Scientist: The target is the receiver domain of a response regulator, and the starting design is a helical minibinder of 66 residues.

Target sequence: MNPNPDAIRLLLVDDHPLVRDGLRLRLETVPRLHVVGEAGNAAAALAFLAASLANAPDGATLPHLVLMDLNMPGGGGLELTAQLHERYPQIAVLVLTMHNNPEYMVQAVKAGARGYLLKDEPAEEIVTAISAVMEGRSYFSASVALRLSQASAPATLLTQRERDVLRHIASGQANKQIAHALGLSVRTVETHRLNIKRKLGIDGQAELIKYAVENRGV

Starting binder sequence: MIERIRRWFRRARRYVRRNDRRDAKRFYRDIRRALDEADPDKIDPEEFRRLKFLADLLEEAFRRMR

Predicted structure:
Amino acid sequence: MNPNPDAIRLLLVDDHPLVRDGLRLRLETVPRLHVVGEAGNAAAALAFLAASLANAPDGATLPHLVLMDLNMPGGGGLELTAQLHERYPQIAVLVLTMHNNPEYMVQAVKAGARGYLLKDEPAEEIVTAISAVMEGRSYFSASVALRLSQASAPATLLTQRERDVLRHIASGQANKQIAHALGLSVRTVETHRLNIKRKLGIDGQAELIKYAVENRGV
Amino acid sequence: MIERIRRWFRRARRYVRRNDRRDAKRFYRDIRRALDEADPDKIDPEEFRRLKFLADLLEEAFRRMR
Repeated sequence: MNPNPDAIRLLLVDDHPLVRDGLRLRLETVPRLHVVGEAGNAAAALAFLAASLANAPDGATLPHLVLMDLNMPGGGGLELTAQLHERYPQIAVLVLTMHNNPEYMVQAVKAGARGYLLKDEPAEEIVTAISAVMEGRSYFSASVALRLSQASAPATLLTQRERDVLRHIASGQANKQIAHALGLSVRTVETHRLNIKRKLGIDGQAELIKYAVENRGV
Repeated sequence: MIERIRRWFRRARRYVRRNDRRDAKRFYRDIRRALDEADPDKIDPEEFRRLKFLADLLEEAFRRMR
């Protein structure tokens, strides 16, 4: 039988060891899913990612997706989500939490989360959500989807870094110039450009440039 | 009661990893029964929801064992 060429690397961020154990148990029943690390807090998550990048600077060992709990001691799940989006935009964040407050849901989307699941909902949704996010889609519970549709701000809320990149695109700068101006790698700029296109539903560079020029000051 | 459920979960997890379906199913049913019989007014609501989530994860893993 052919090996699974599409293994998905996961990092579990949750302060409860039993929750991480249960998640690992459930996720590892799916052959393409591999839990490559766990973190009990934001600092540990960042240390894991830094160590992974130090070992493989091209990012080949980074997780593809982080399961992110927002209920960590000292807070910081939303801030960590934003930091990951800023510093590791190639890593998708799927929030899995007990917070059913619509404001946390909106804040998670603004911070760059690609999905939001409640632990109160059927646990079978977790694998479905991972698959959807890895296929480039967003996955939200019915309550989150309803709240976002009522907010009239589409899931196109660009992060500050994405807005910065877009502004430089409007000025005609190439990726190398943008990377220099923002203190980012060229690879990171490319990932931001891809995320901008995905969030805006734009397929080509000409359309992205047109959008950037027409929306200066975004 | 919470600590007893946690111990049962850790044992059930061990049996699931060993693909020991009969014993895993037994512990899962004990965990579910204890949660169903629990007085939610006597348990920290967040802990109760967390234990229910853990039970759901175990159930899904057990279902995949066949």

Where is the site?

Colleague: It centers on the target helix that includes Leu18, Val19, Gly22, Leu23, Leu25 and Arg26, with His16, Met98, Lys119 and Glu124 nearby. The binder meets it with its first and third helices. Every structure here is computed, and every gain, loss or tie is an estimate, with nothing measured.

Scientist: Each round is compared with the working design, the best so far. What happens with tyrosine in place of Arg50 and glutamine in place of Glu60, both in the binder's third helix?

Colleague: The pair is predicted to diminish binding sharply. Arg50 originally hydrogen-bonds to the target's His16 and rests against its Val19 and Met98, while Glu60 lies by the target's Arg26 and Glu124. The variant has no reliable placement on the target, so there are no new contacts to read, and neither replacement can be blamed individually.

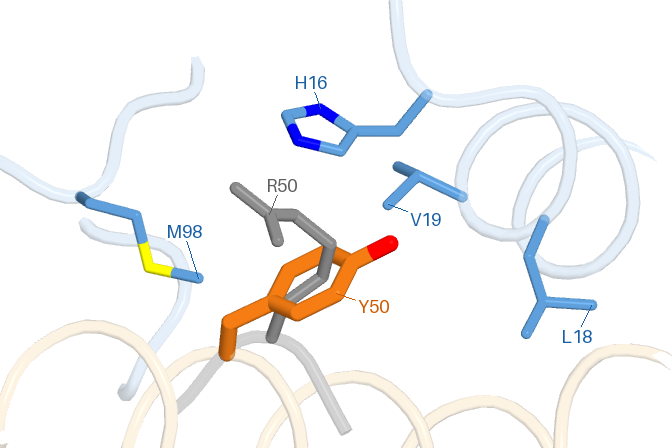
Tyrosine in place of Arg50 near the target's His16, Leu18, Val19 and Met98, with the old side chain gray, the new one orange and target residues blue. Dashes in these pictures mark polar contacts in a single prediction; the discussion ignores those that don't recur across predictions.

Scientist: What about methionine in place of Lys42, in a binder loop, with serine in place of Glu60?

Colleague: Predicted affinity is higher, and this becomes the working design. Position 42 has no lasting contact with the target before or after. Glu60 puts a negative charge close to the target's Glu124, whereas the small, neutral serine hydrogen-bonds to both Glu124 and Arg26. The binder's Ala61 also gains contact with Arg26, while its Arg10 loses the target's Leu18. Relief of charge repulsion is a plausible explanation, although a contribution from Met42 cannot be excluded.

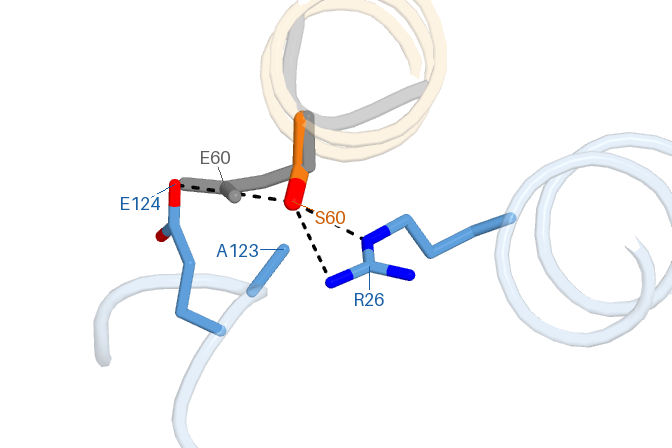
Serine in place of Glu60, beside the target's Arg26, Ala123 and Glu124.

Scientist: How does threonine in place of Phe53, in the third helix, fare?

Colleague: It underperforms badly in silico. The phenylalanine ring nestles among the target's Val19, Leu23, Ile126 and Lys119, a largely nonpolar pocket. With threonine, the binder has no dependable pose. A short, partly polar side chain probably cannot fill that space.

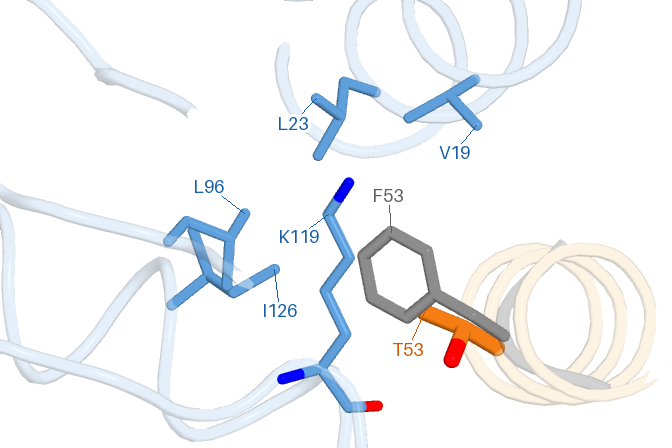
Threonine in place of Phe53, overlaid on the working design's pose among the target's Val19, Leu23, Leu96, Lys119 and Ile126.

Scientist: And isoleucine in place of Phe53?

Colleague: The predicted effect is again strongly negative. The ring's contacts give way to an uncertain placement of the whole binder. Isoleucine is fully hydrophobic, so that property alone seems insufficient. Both substitutes are smaller and branch close to the backbone, which suggests that the pocket favors the reach and flat shape of phenylalanine.

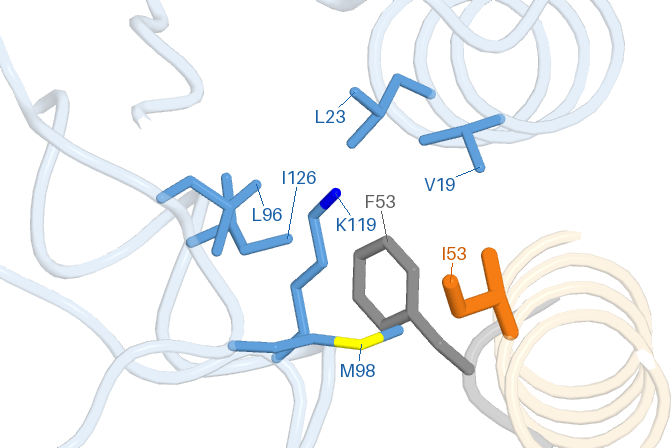
Isoleucine in place of Phe53, overlaid on the working design's pose near the target's Val19, Leu23, Met98, Lys119 and Ile126.

Scientist: What comes of glutamine in place of Arg50 together with valine in place of Leu54, one helical turn along?

Colleague: The combination is predicted to be neutral and is not kept. Glutamine gives up the hydrogen bond to the target's His16, but still touches His16 and Val19, reaches Met98 and hydrogen-bonds to Lys119. Valine keeps the leucine's contacts with the target's Leu18 and Val19, while the binder's Arg13 loses some contact with the target's Asp21. One polar interaction may be standing in for another, so in this pairing position 50 can apparently do without a positive charge.

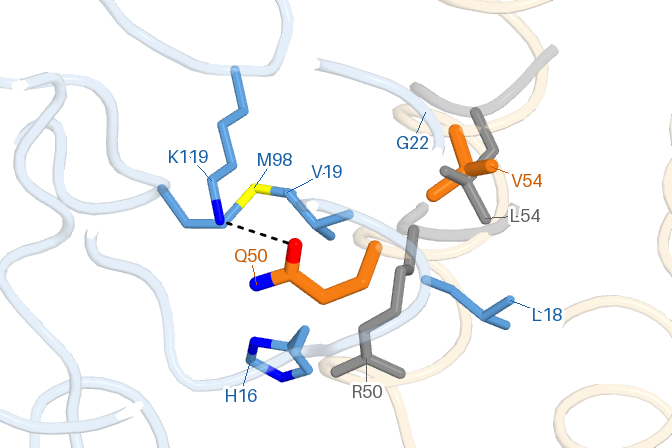
Glutamine in place of Arg50 and valine in place of Leu54, with the target's His16, Leu18, Val19, Met98 and Lys119.

Scientist: What does lysine in place of Ser60 do?

Colleague: Predicted affinity is lower, so serine stays. Lysine lies against the target's Arg26 and Glu124 without serine's hydrogen bonds to them, and the binder's Ala61 loses contact with Arg26. With opposite charges side by side on the target, either charge at position 60 has a like-charged neighbor. That may be why a small, neutral hydroxyl suits the spot.

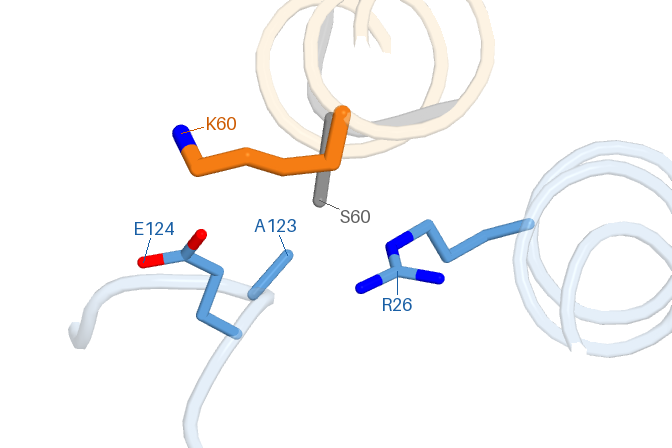
Lysine in place of Ser60, near the target's Arg26, Ala123 and Glu124.

Scientist: And asparagine in place of Asp56, also in the third helix?

Colleague: That replacement is predicted to boost binding, and it joins the working design. Aspartate hydrogen-bonds to the backbone of the target's Ala123, while asparagine only grazes that residue, so the contacts do not explain the gain. Removing a negative charge near the target's Glu121 and Glu124 might help, but that is an inference.

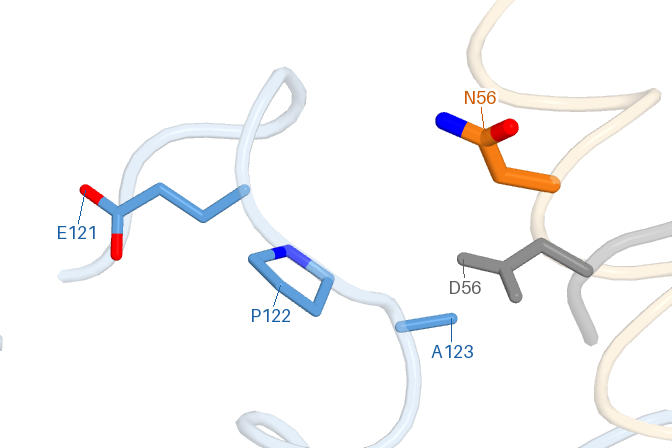
Asparagine in place of Asp56, alongside the target's Glu121, Pro122 and Ala123.

Scientist: Toward the end of that helix, what about isoleucine in place of Ala61?

Colleague: It outperforms the working design in silico and is carried forward. Alanine touches the target's Leu25 and Arg26. Isoleucine keeps both and extends to Thr29. The larger hydrocarbon side chain probably covers nonpolar surface that a methyl group leaves exposed.

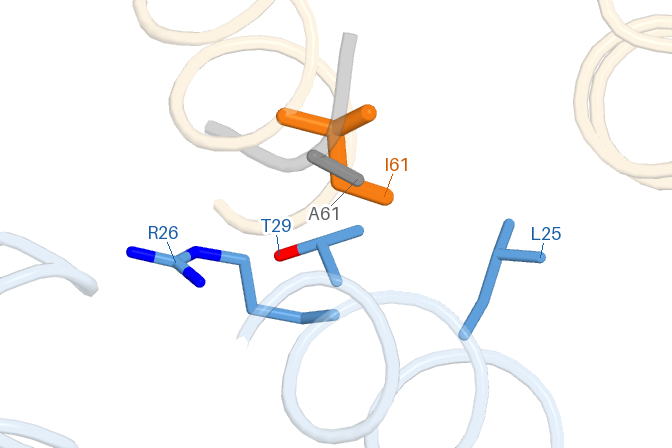
Isoleucine in place of Ala61, against the target's Leu25, Arg26 and Thr29.

Scientist: What is the result of serine in place of Glu46, early in the third helix, plus threonine in place of Phe53?

Colleague: Together they are predicted to be highly deleterious. Glu46 only skims the target's Asn71, Met98, His99 and Glu214, and serine just brushes Met98. Threonine retains the target's Lys119 but loses Val19, Leu23 and Ile126. The binder's Arg50 also loses its hydrogen bond to the target's His16, and a new one from the binder's Arg49 to the Met98 backbone does not compensate. Given the earlier result for threonine alone, the vacated pocket is the likely cause.

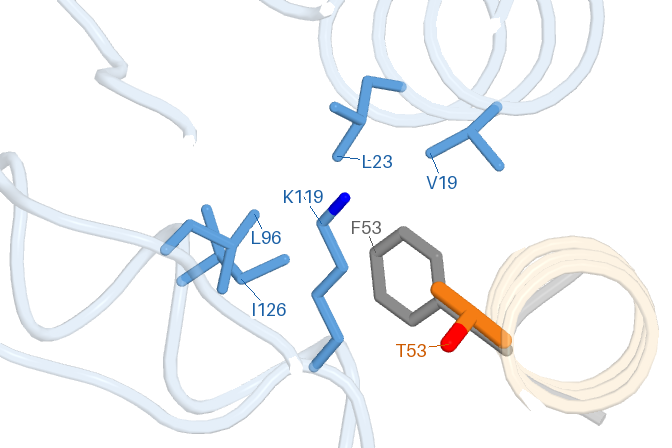
Threonine in place of Phe53, among the target's Val19, Leu23, Leu96, Lys119 and Ile126.

Scientist: How about alanine in place of Arg50, on its own?

Colleague: Predicted affinity is far lower. Alanine still touches the target's His16, but cannot hydrogen-bond to it and no longer reaches Val19, although the binder's Leu54 picks up a Val19 contact. Set beside the glutamine round, this suggests that position 50 needs some length and a polar tip.

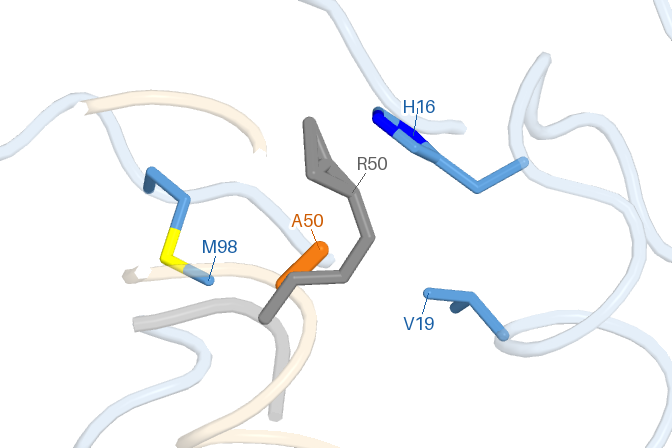
Alanine in place of Arg50, near the target's His16, Val19 and Met98.

Scientist: Over in the first helix, what happens with valine in place of Arg6?

Colleague: Predicted binding is essentially unchanged, and arginine stays. Both side chains lean on the target's Leu18. That contact presumably needs only some hydrocarbon, which either the arginine's stem or a valine can supply.

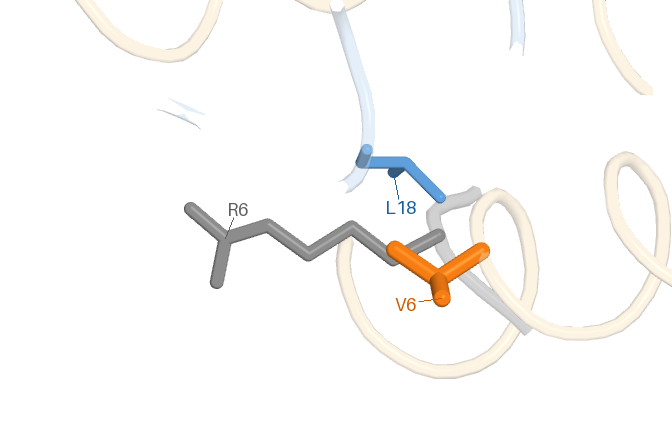
Valine in place of Arg6, next to the target's Leu18.

Scientist: And phenylalanine in place of Leu54 with asparagine in place of Leu58, both in the third helix?

Colleague: This variant underperforms by a wide margin in silico. Leu54 sits against the target's Leu18, and Leu58 is in faint contact with its Leu25. After the replacements, no trustworthy arrangement of the complex emerges. The ring might crowd the interface, or asparagine might unsettle the helix and its nonpolar face, but this round cannot separate the two.

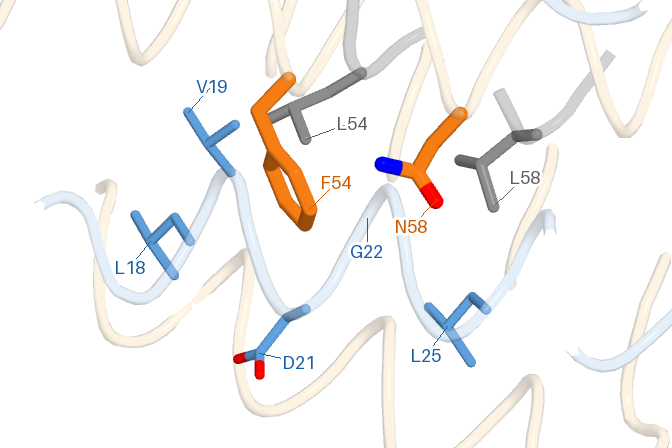
Phenylalanine in place of Leu54 and asparagine in place of Leu58, near the target's Leu18, Val19, Gly22 and Leu25.

Scientist: What about arginine in place of Trp8, in the first helix, along with serine in place of Glu46?

Colleague: The predicted effect is negative, and large. Position 8 makes no sustained target contact either way, and serine loses the glutamate's already marginal ones. The binder's Arg50 also loses its hydrogen bond to the target's His16. Direct contacts explain little here. Tryptophan may help hold the binder's helices together, though this pair alone cannot show that.

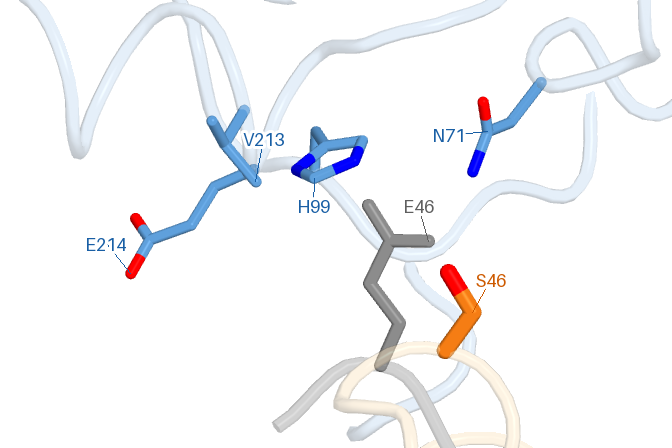
Serine in place of Glu46, with the target's Asn71, His99, Val213 and Glu214.

Scientist: How does valine in place of Ile5, in the first helix, combine with alanine in place of Arg50?

Colleague: The two are predicted to diminish binding greatly. Valine touches the target's Leu18, where isoleucine has no consistent contact, and the binder's Asn56 gains a hydrogen bond to the backbone of the target's Glu121. But alanine loses the His16 hydrogen bond and hardly reaches His16 or Val19. This resembles the result for alanine alone, so position 50 probably accounts for the drop.

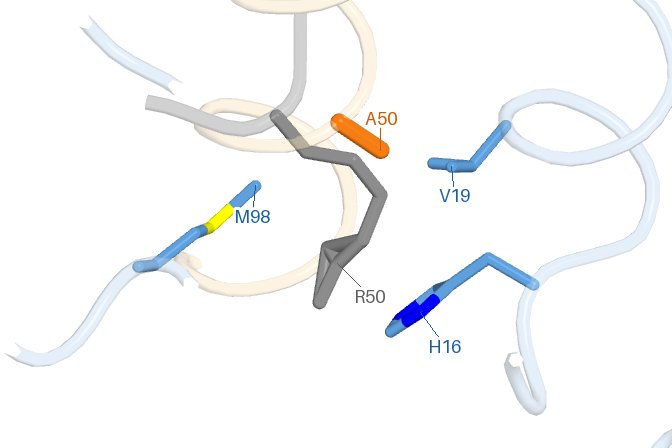
Alanine in place of Arg50, facing the target's His16, Val19 and Met98.

Scientist: And serine in place of Glu46 by itself?

Colleague: It is predicted to be neutral, and is not adopted. Glancing contacts with the target's Asn71, Met98, His99 and Glu214 become equally light ones with Met98, Val213 and Glu214. The losses in the earlier pairs therefore probably come from Thr53 and Arg8, which supports a structural role for Trp8.

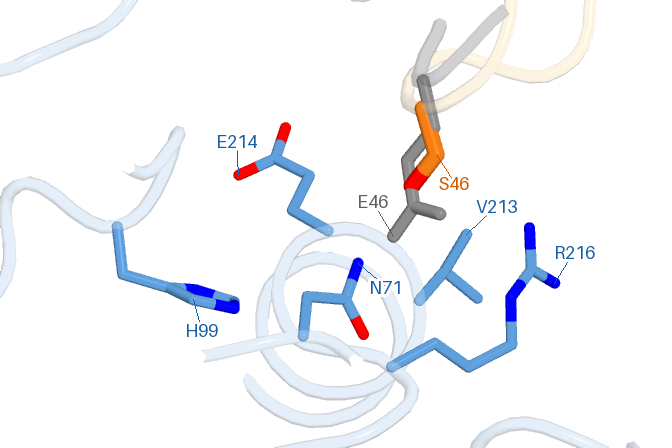
Serine in place of Glu46, near the target's Asn71, His99, Val213, Glu214 and Arg216.

Scientist: What does valine in place of Leu51, in the third helix, do?

Colleague: It performs about the same in silico, so leucine remains. Neither side chain regularly meets the target, and the binder seems to tolerate the smaller hydrophobic residue.

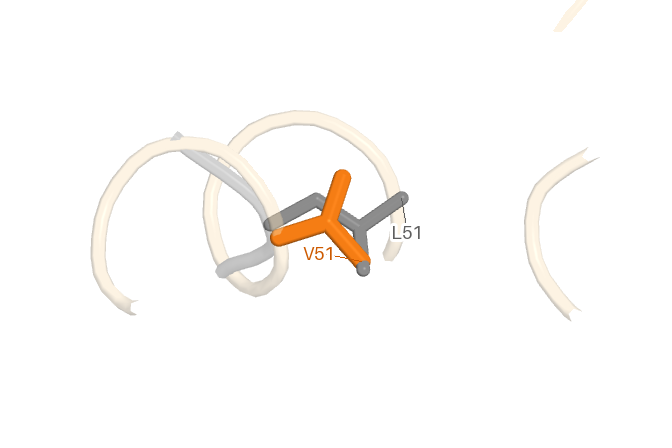
Valine in place of Leu51, with no target residue close enough to be drawn.

Scientist: Which design is best overall?

Colleague: The one carrying Met42, Asn56, Ser60 and Ile61. Its predicted affinity is far higher than the starting design's, and its interface is modelled with confidence.

Final binder sequence: MIERIRRWFRRARRYVRRNDRRDAKRFYRDIRRALDEADPDMIDPEEFRRLKFLANLLESIFRRMR

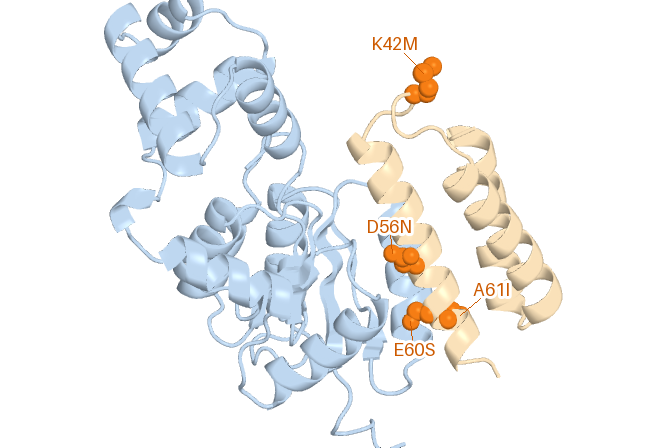
The whole final complex, with the target pale blue, the binder pale orange and side chains that differ from the start as orange spheres.

Scientist: So what does this target want from a binder?

Colleague: The predictions favor a third helix anchored by Phe53 in the pocket of the target's Val19, Leu23, Lys119 and Ile126. They favor a long, polar side chain at position 50 beside the target's His16, aliphatic residues at 54 and 57 along the target's helix, and isoleucine at 61 reaching its Thr29. Near the target's charged patch, neutral polar residues do best, with asparagine at 56 and serine at 60. The first helix adds Phe9 and Val16 against the target's helix and a salt bridge from Arg13 to its Asp21, all untested by replacement, while positions 6, 46 and 51 accept the substitutes tried.

They disfavor smaller branched residues at 53, alanine at 50 and lysine at 60, and probably also glutamate at 60 and arginine at 8. Tyr50 with Gln60, and Phe54 with Asn58, are disfavored as pairs, with no verdict on the individual replacements.